Biochemist: The target is a methyltransferase domain-containing protein from rosids, possibly just one domain of it.

Target sequence: MKYEEEEEEDLRVPQHRKISVLIGKARIESKHEVLDIGCGWGTFAIEVVKQTGCKYTGITLSKEQLNFAELKVKDAGLQDRIRFLLCDYRELPDTIKYDRIISWQLLGDY

Starting minibinder: QSAARQLLARAKEAGLSDDVIIARLTPLPPEGDTRRYRVRVLQTGVVVDMTQDDVRELIRILAQ

Predicted complex (target, then binder):
Amino acid sequence: MKYEEEEEEDLRVPQHRKISVLIGKARIESKHEVLDIGCGWGTFAIEVVKQTGCKYTGITLSKEQLNFAELKVKDAGLQDRIRFLLCDYRELPDTIKYDRIISWQLLGDY
Amino acid sequence: QSAARQLLARAKEAGLSDDVIIARLTPLPPEGDTRRYRVRVLQTGVVVDMTQDDVRELIRILAQ
């Protein structure tokens, strides 16, 4: 894993501000349910829920990411709003109830 | 092509980068028993109306 903080890094665009802009543009509200496909290490989920109060479901195929993200959510006290699943998409409920779908994947020729 | 692939292709044509995709889903009146949604890619403004099955396919593609 590369540690970017060990290099001189341009910090002109804080991640907190980027997340706030995305929340505003996506108009995420506390009544909404958000699906995050490829939820990573949990930082985005925590910040979105802190700012909006929404319900958040993150899915990942990585046990390492899942374990780390769940610990972060527990430490933040947000287990009642944030859920992570080690699953493929087929384990999601049959009814599509998500108001927003977010994915950090590369957009290839799918 | 499916509605899911049309959405992604049109978003790419409209200049969507490989950073993140954010889709807003708005329920539409159903057709019979088929639930439908208006799906908008917020970074580009691309819109495709989808059935529930089309949305599931979009999720499948994005999960790969």

Structural biologist: Every structure and binding outcome here is computed, and none is measured.

Biochemist: Might the I59→L variant be expected to bind more poorly?

Structural biologist: Yes, much poorer binding is expected. Binder I59, in helix 2, sits among the target's L35, I37, Y89, L92 and I101. With leucine, no reliable bound arrangement emerges. Leucine is equally greasy but branches differently, so this hydrophobic pocket probably selects for shape.

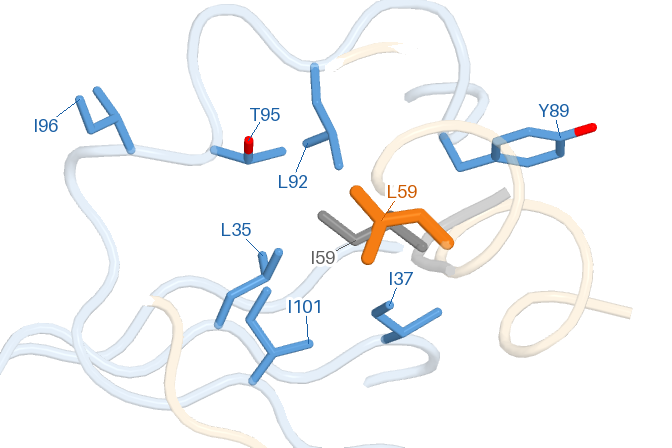
I59→L beside target L35, I37, Y89, L92 and I101, with the old side chain gray, the new one orange and target residues blue. Each close-up shows one of several predicted models, with close polar atoms joined by dashes; a bond that most other predictions lack is treated as absent in the text.

Biochemist: Would D19→N with I59→K help or hurt?

Structural biologist: Hurt badly, by prediction. The binder's loop residue D19 only grazed target W104, while I59 filled the pocket, and this variant cannot be placed with confidence. Burying a charged lysine is the likelier problem, though the mutations aren't separated.

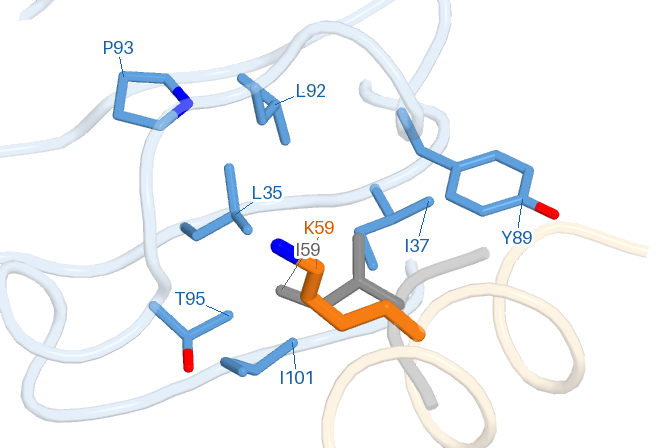
I59→K with target L35, I37, Y89, L92 and I101.

Biochemist: Is K12→R with I61→L enhancing, neutral or detrimental?

Structural biologist: Neutral, as modelled. In binder helix 1, K12's salt bridge to target D109 gives way to an arginine hydrogen bond with the backbone of target L107. In helix 2, I61 had no steady contact, and leucine merely brushes target Y110. That salt bridge seems replaceable.

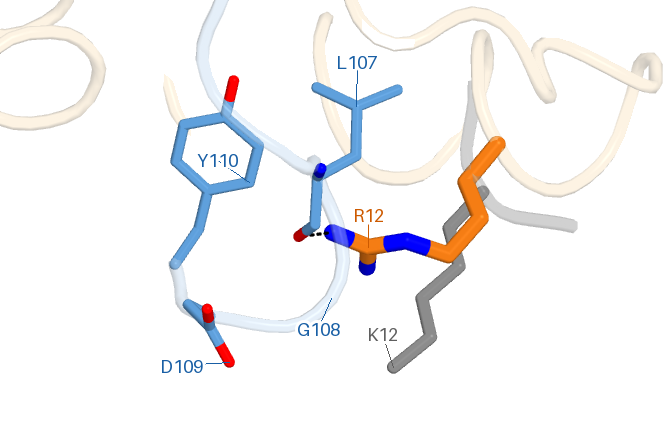
K12→R near target L107, D109 and Y110.

Biochemist: What's the binding verdict on L62→V with A63→L?

Structural biologist: Unfavorable, with far weaker binding predicted. At the end of binder helix 2, L62 lay against target I37 and S103, its backbone bonding to target Q105, while A63 skimmed target I37, Y89 and Q105. The variant finds no trustworthy pose. Shortening one side chain and enlarging its neighbor may spoil a close fit.

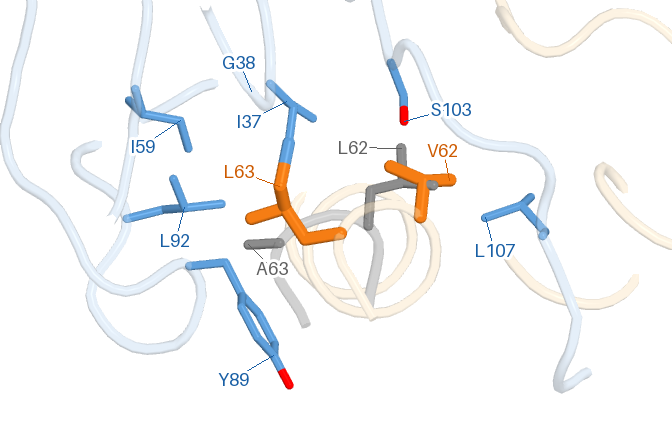
L62→V and A63→L around target I37, Y89 and S103.

Biochemist: Could you say whether V55→E is favorable?

Structural biologist: It is predicted to be neutral. Binder V55, in helix 2, rested on target I96, whereas glutamate only grazes target Y98 and I101. Binder Y37 also loses hold of I96, but binder D19 and R35 gain hydrogen bonds to the target backbone, which may compensate.

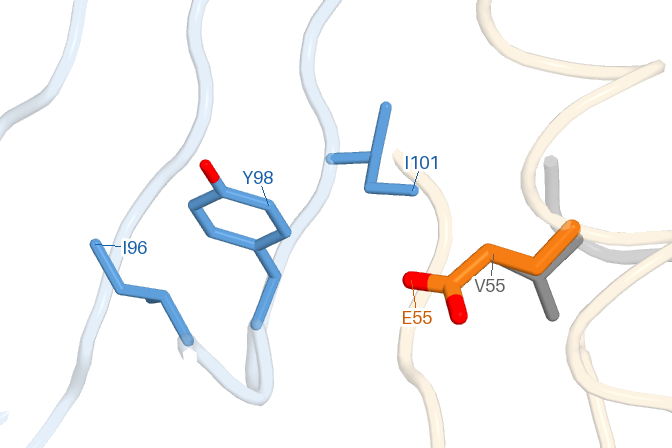
V55→E near target I96, Y98 and I101.

Biochemist: What's the verdict on L16→A?

Structural biologist: Favorable: predicted binding improves, making this the best design so far. Leucine in this binder loop had no steady target contact, and alanine just brushes target L107. Binder I21 also loses its packing against target S103, so the contacts don't explain the gain. Perhaps a smaller residue lets the loop settle.

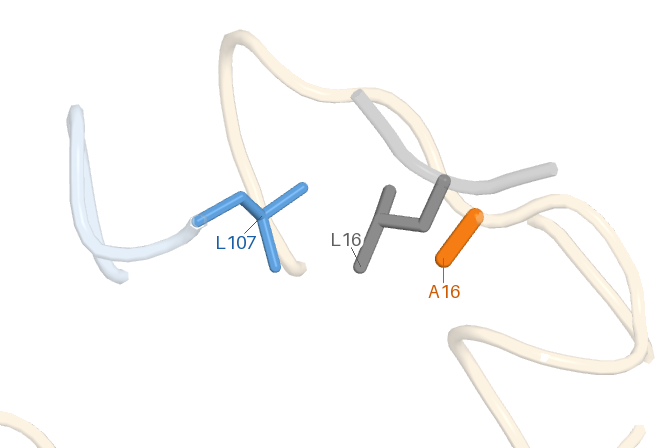
L16→A beside target L107.

Biochemist: With A16 carried forward, might Y37→F be expected to weaken binding?

Structural biologist: No, binding should be similar. In binder strand 2, the ring stays against target I96, but losing the hydroxyl removes a hydrogen bond to that residue's backbone. Binder R35 bonds there instead, possibly making the hydroxyl dispensable.

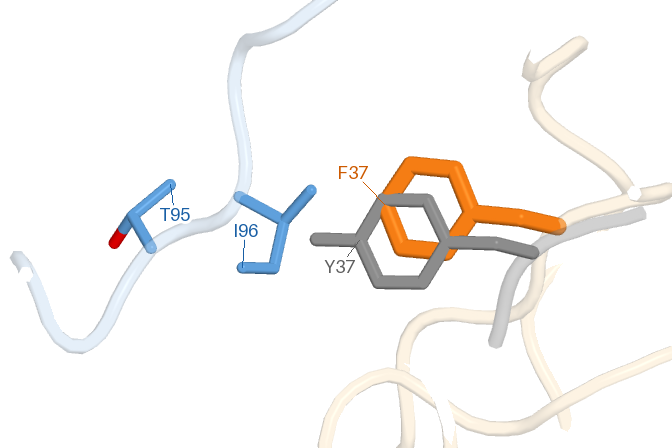
Y37→F beside target T95 and I96.

Biochemist: Would L42→I with R56→M help or hurt?

Structural biologist: Hurt considerably, the prediction says. At binder loop position 42, isoleucine keeps the contact with target A26 and adds K25. In helix 2, R56 hydrogen-bonded to the backbone of target Y89, L92 and P93, while methionine only leans on target D94 and I96. Losing that donor is a plausible cause, but either mutation could contribute.

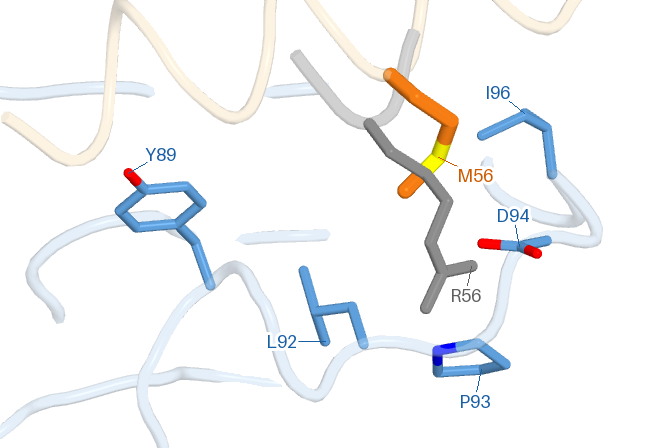
R56→M with target Y89, L92, P93, D94 and I96.

Biochemist: How would you classify D18→N with R24→H?

Structural biologist: Detrimental, with weaker binding expected. Binder loop residue 18 stays peripheral, grazing target Q105 and now L106. In binder strand 1, R24 lay against the like-charged target R100. Histidine keeps that contact and hydrogen-bonds to R100 and the backbone of target A26. That sounds helpful, so the contacts don't account for the loss.

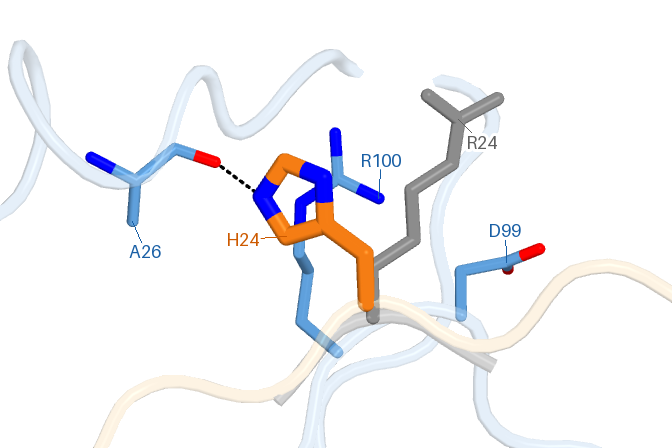
R24→H near target A26, D99 and R100.

Biochemist: What's the binding verdict on S17→W?

Structural biologist: No real change is predicted. Neither serine nor tryptophan at this binder loop position touches the target steadily, so the large ring apparently has nothing to grip.

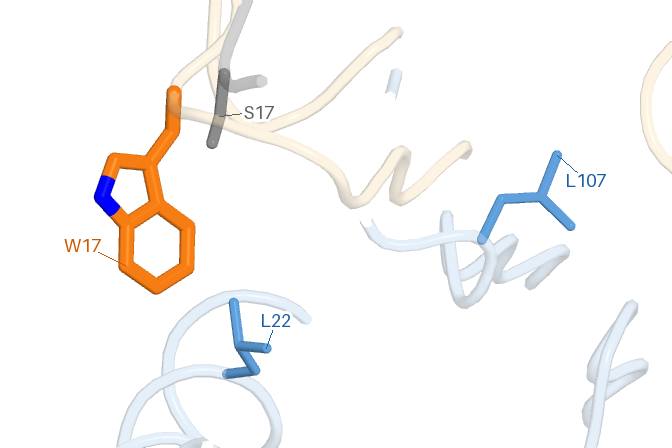
S17→W with target L22 and L107.

Biochemist: Is A63→L on its own a favorable change?

Structural biologist: No, it is strongly unfavorable in the model. Binder A63 lightly touched target I37, I59, L61 and C87. Leucine presses against target I37 and I59, and binder L25 loses its backbone bond to target D99. The extra bulk may shift the binder and loosen its strand pairing. It could also explain the earlier loss alongside L62→V.

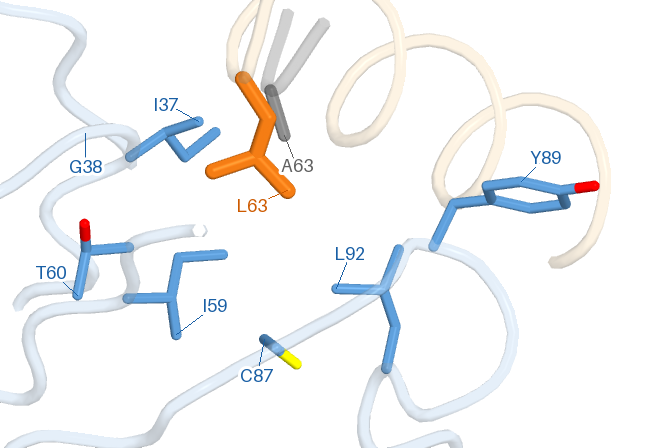
A63→L among target I37, I59, C87 and Y89.

Biochemist: What's the verdict on I21→V with A63→V?

Structural biologist: Unfavorable, with much weaker binding expected. In binder strand 1, V21 keeps the backbone bond to target S103 but loses isoleucine's contact with target L107. Binder V63 presses into target I37, I59 and L61, while binder Q52 and R56 lose hydrogen bonds to the target backbone. Crowding at 63 fits again, though I21→V may share the blame.

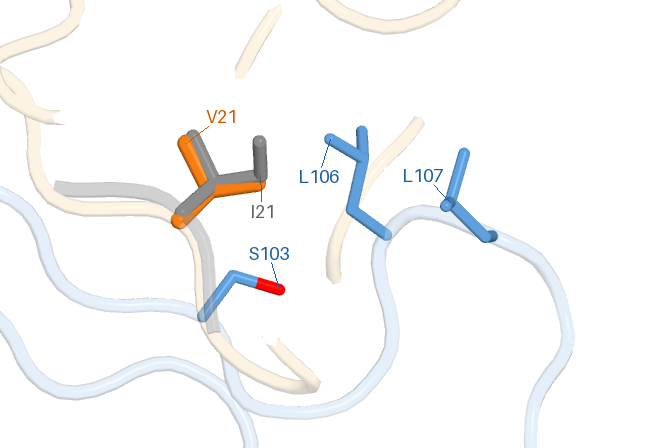
I21→V near target S103, L106 and L107.

Biochemist: Might I22→L be expected to bind more poorly?

Structural biologist: Yes, far poorer binding is expected. Binder I22, in strand 1, meets target L22 and A26. Leucine keeps both and adds target I102, so lost contacts aren't the explanation. Beta-branched isoleucine favors strand geometry, which may matter where the binder pairs with the target's sheet.

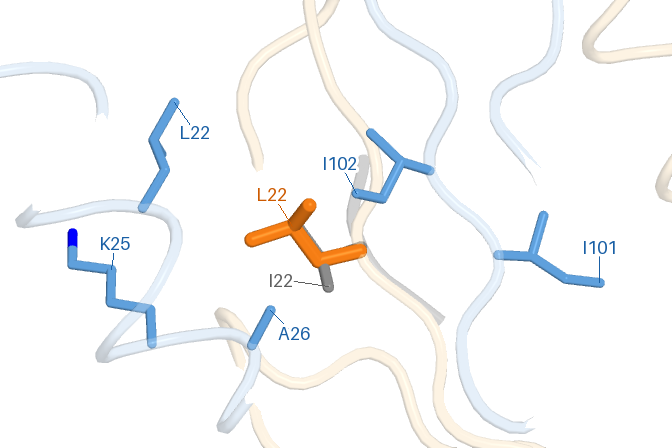
I22→L beside target L22, A26 and I102.

Biochemist: Would A16→V with L42→F help or hurt?

Structural biologist: Hurt greatly, as computed. Both binder loop residues make more contact: V16 sits firmly against target L107, and F42 reaches beyond target A26 to K25 and R100. Either might be too bulky, and I can't separate them. More contact evidently needn't mean a better fit.

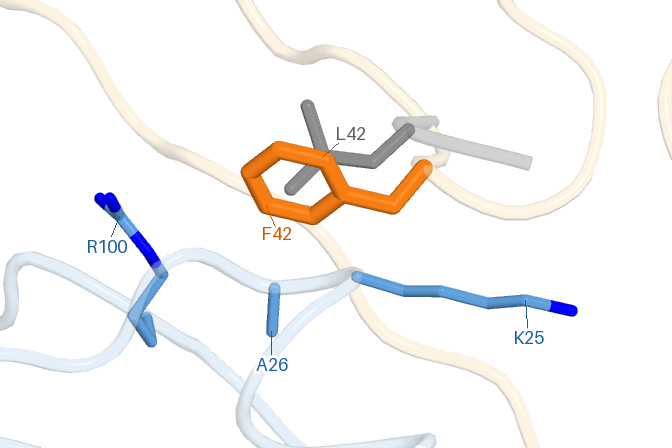
L42→F near target K25, A26 and R100.

Biochemist: Is R24→E enhancing, neutral or detrimental?

Structural biologist: Enhancing, by prediction, and it becomes the best design so far. Binder R24 put a positive charge beside target R100. Glutamate still lies along that side chain and now forms a salt bridge with it. Turning repulsion into attraction probably explains the gain, and histidine offered no such negative charge.

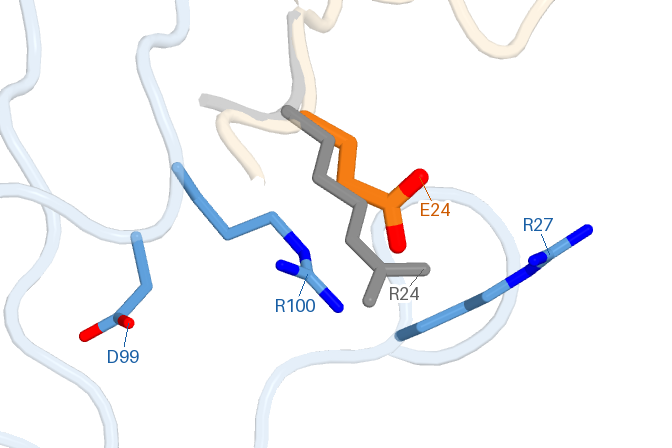
R24→E with target R27, D99 and R100.

Biochemist: With E24 kept too, what's the binding verdict on R56→K?

Structural biologist: Essentially unchanged binding is predicted. Binder R56 hydrogen-bonded to the backbone of target P93. Lysine bonds to target D94's backbone instead, adds a salt bridge to its side chain and keeps the contact with target I96. Unlike methionine, it remains a positively charged donor, which this loop seems to suit.

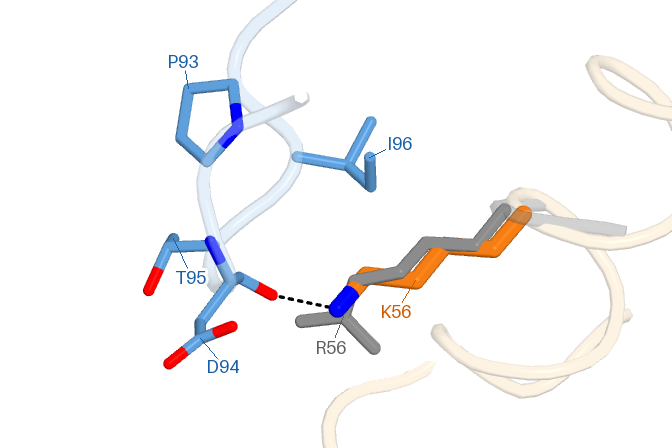
R56→K along target P93, D94, T95 and I96.

Biochemist: Could you say whether D33→S with Q52→N is favorable?

Structural biologist: Yes, stronger binding is predicted, and both mutations join the best design so far. Binder loop residue 33 has no steady target contact either way. In helix 2, Q52 bonded to target D94's backbone and touched target I96. The shorter asparagine bonds to the backbone of both and also nestles against target T95. That suggests N52 is responsible, though it isn't tested alone.

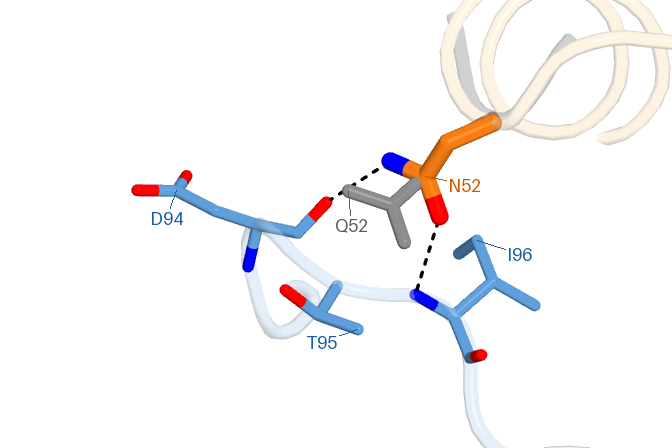
Q52→N beside target D94, T95 and I96.

Biochemist: What's the verdict on I59→P?

Structural biologist: Unfavorable, with a large predicted loss. Proline in the binder touches target I37 and Y89 but gives up isoleucine's contacts with target L35, L92 and I101. It probably underfills the pocket and, lacking a backbone NH, may distort helix 2.

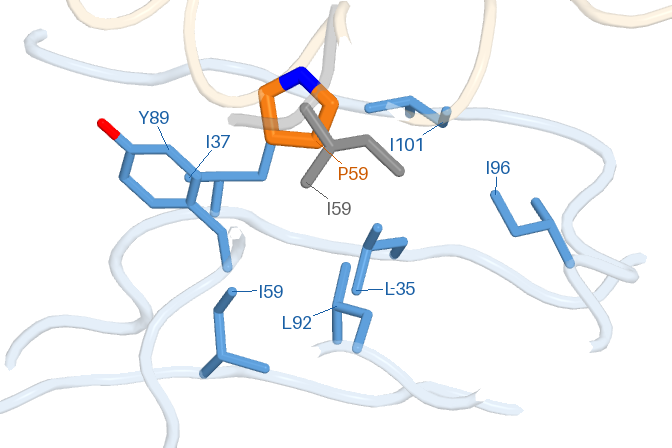
I59→P among target L35, I37, Y89, L92 and I101.

Biochemist: Might R60→L be expected to bind more poorly?

Structural biologist: No, binding should be similar, so the best design so far stays. Binder R60, in helix 2, lies against target Y89. Leucine does too, and also reaches target L92. The nonpolar stretch of arginine, rather than its charge, seems to supply this contact.

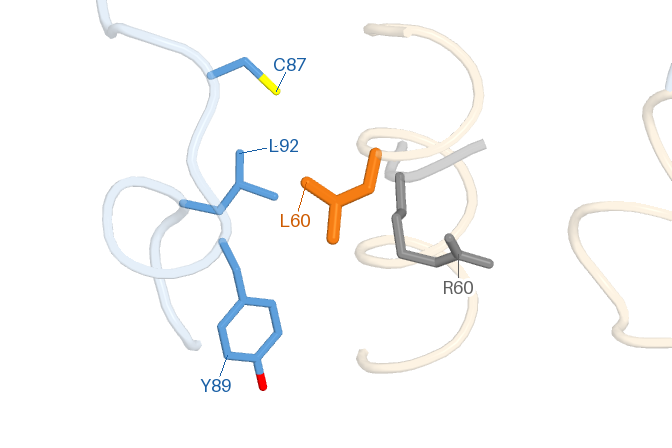
R60→L near target C87, Y89 and L92.

Biochemist: Which design comes out best overall?

Structural biologist: The one carrying L16→A, R24→E, D33→S and Q52→N. Its modelled interface is confident, and it is predicted to bind far better than the starting design.

Final sequence: QSAARQLLARAKEAGASDDVIIAELTPLPPEGSTRRYRVRVLQTGVVVDMTNDDVRELIRILAQ

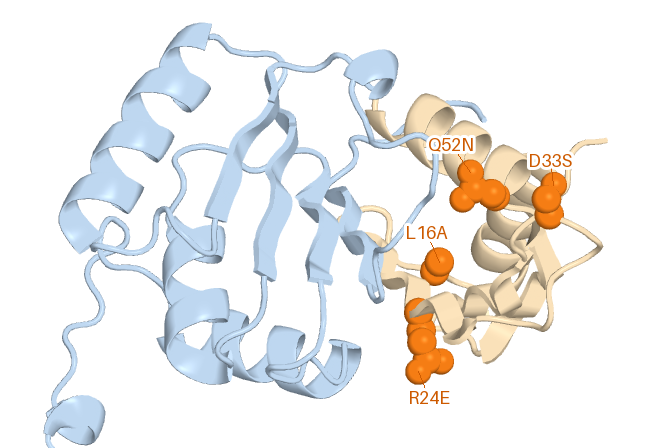
The whole final complex, with the target pale blue, the binder pale orange and side chains that differ from the start as orange spheres.

Biochemist: So what does this target want from a binder?

Structural biologist: The predictions favor a strand and a helix working together. Binder residues 21, 23 and 25 pair through their backbone with target S103, I101 and D99. Along that strand, isoleucine is preferred at 22, facing target L22 and A26, and glutamate at 24, facing target R100.

In helix 2, they favor isoleucine at 59 for the pocket of target L35, I37, L92 and I101, with L62 alongside and a small alanine at 63. The target loop from P93 to I96 appears to suit hydrogen-bond donors, with asparagine at binder 52 and arginine or lysine at 56, plus an aromatic ring at 37. Alanine is favored at binder 16, while positions 12, 17, 55, 60 and 61 tolerate the changes tried.

The predictions argue against replacing binder I59 or I22, even with leucine, enlarging binder A63, or placing a positive charge beside target R100. Changing binder L42 also looks risky, though it is only tested in combination.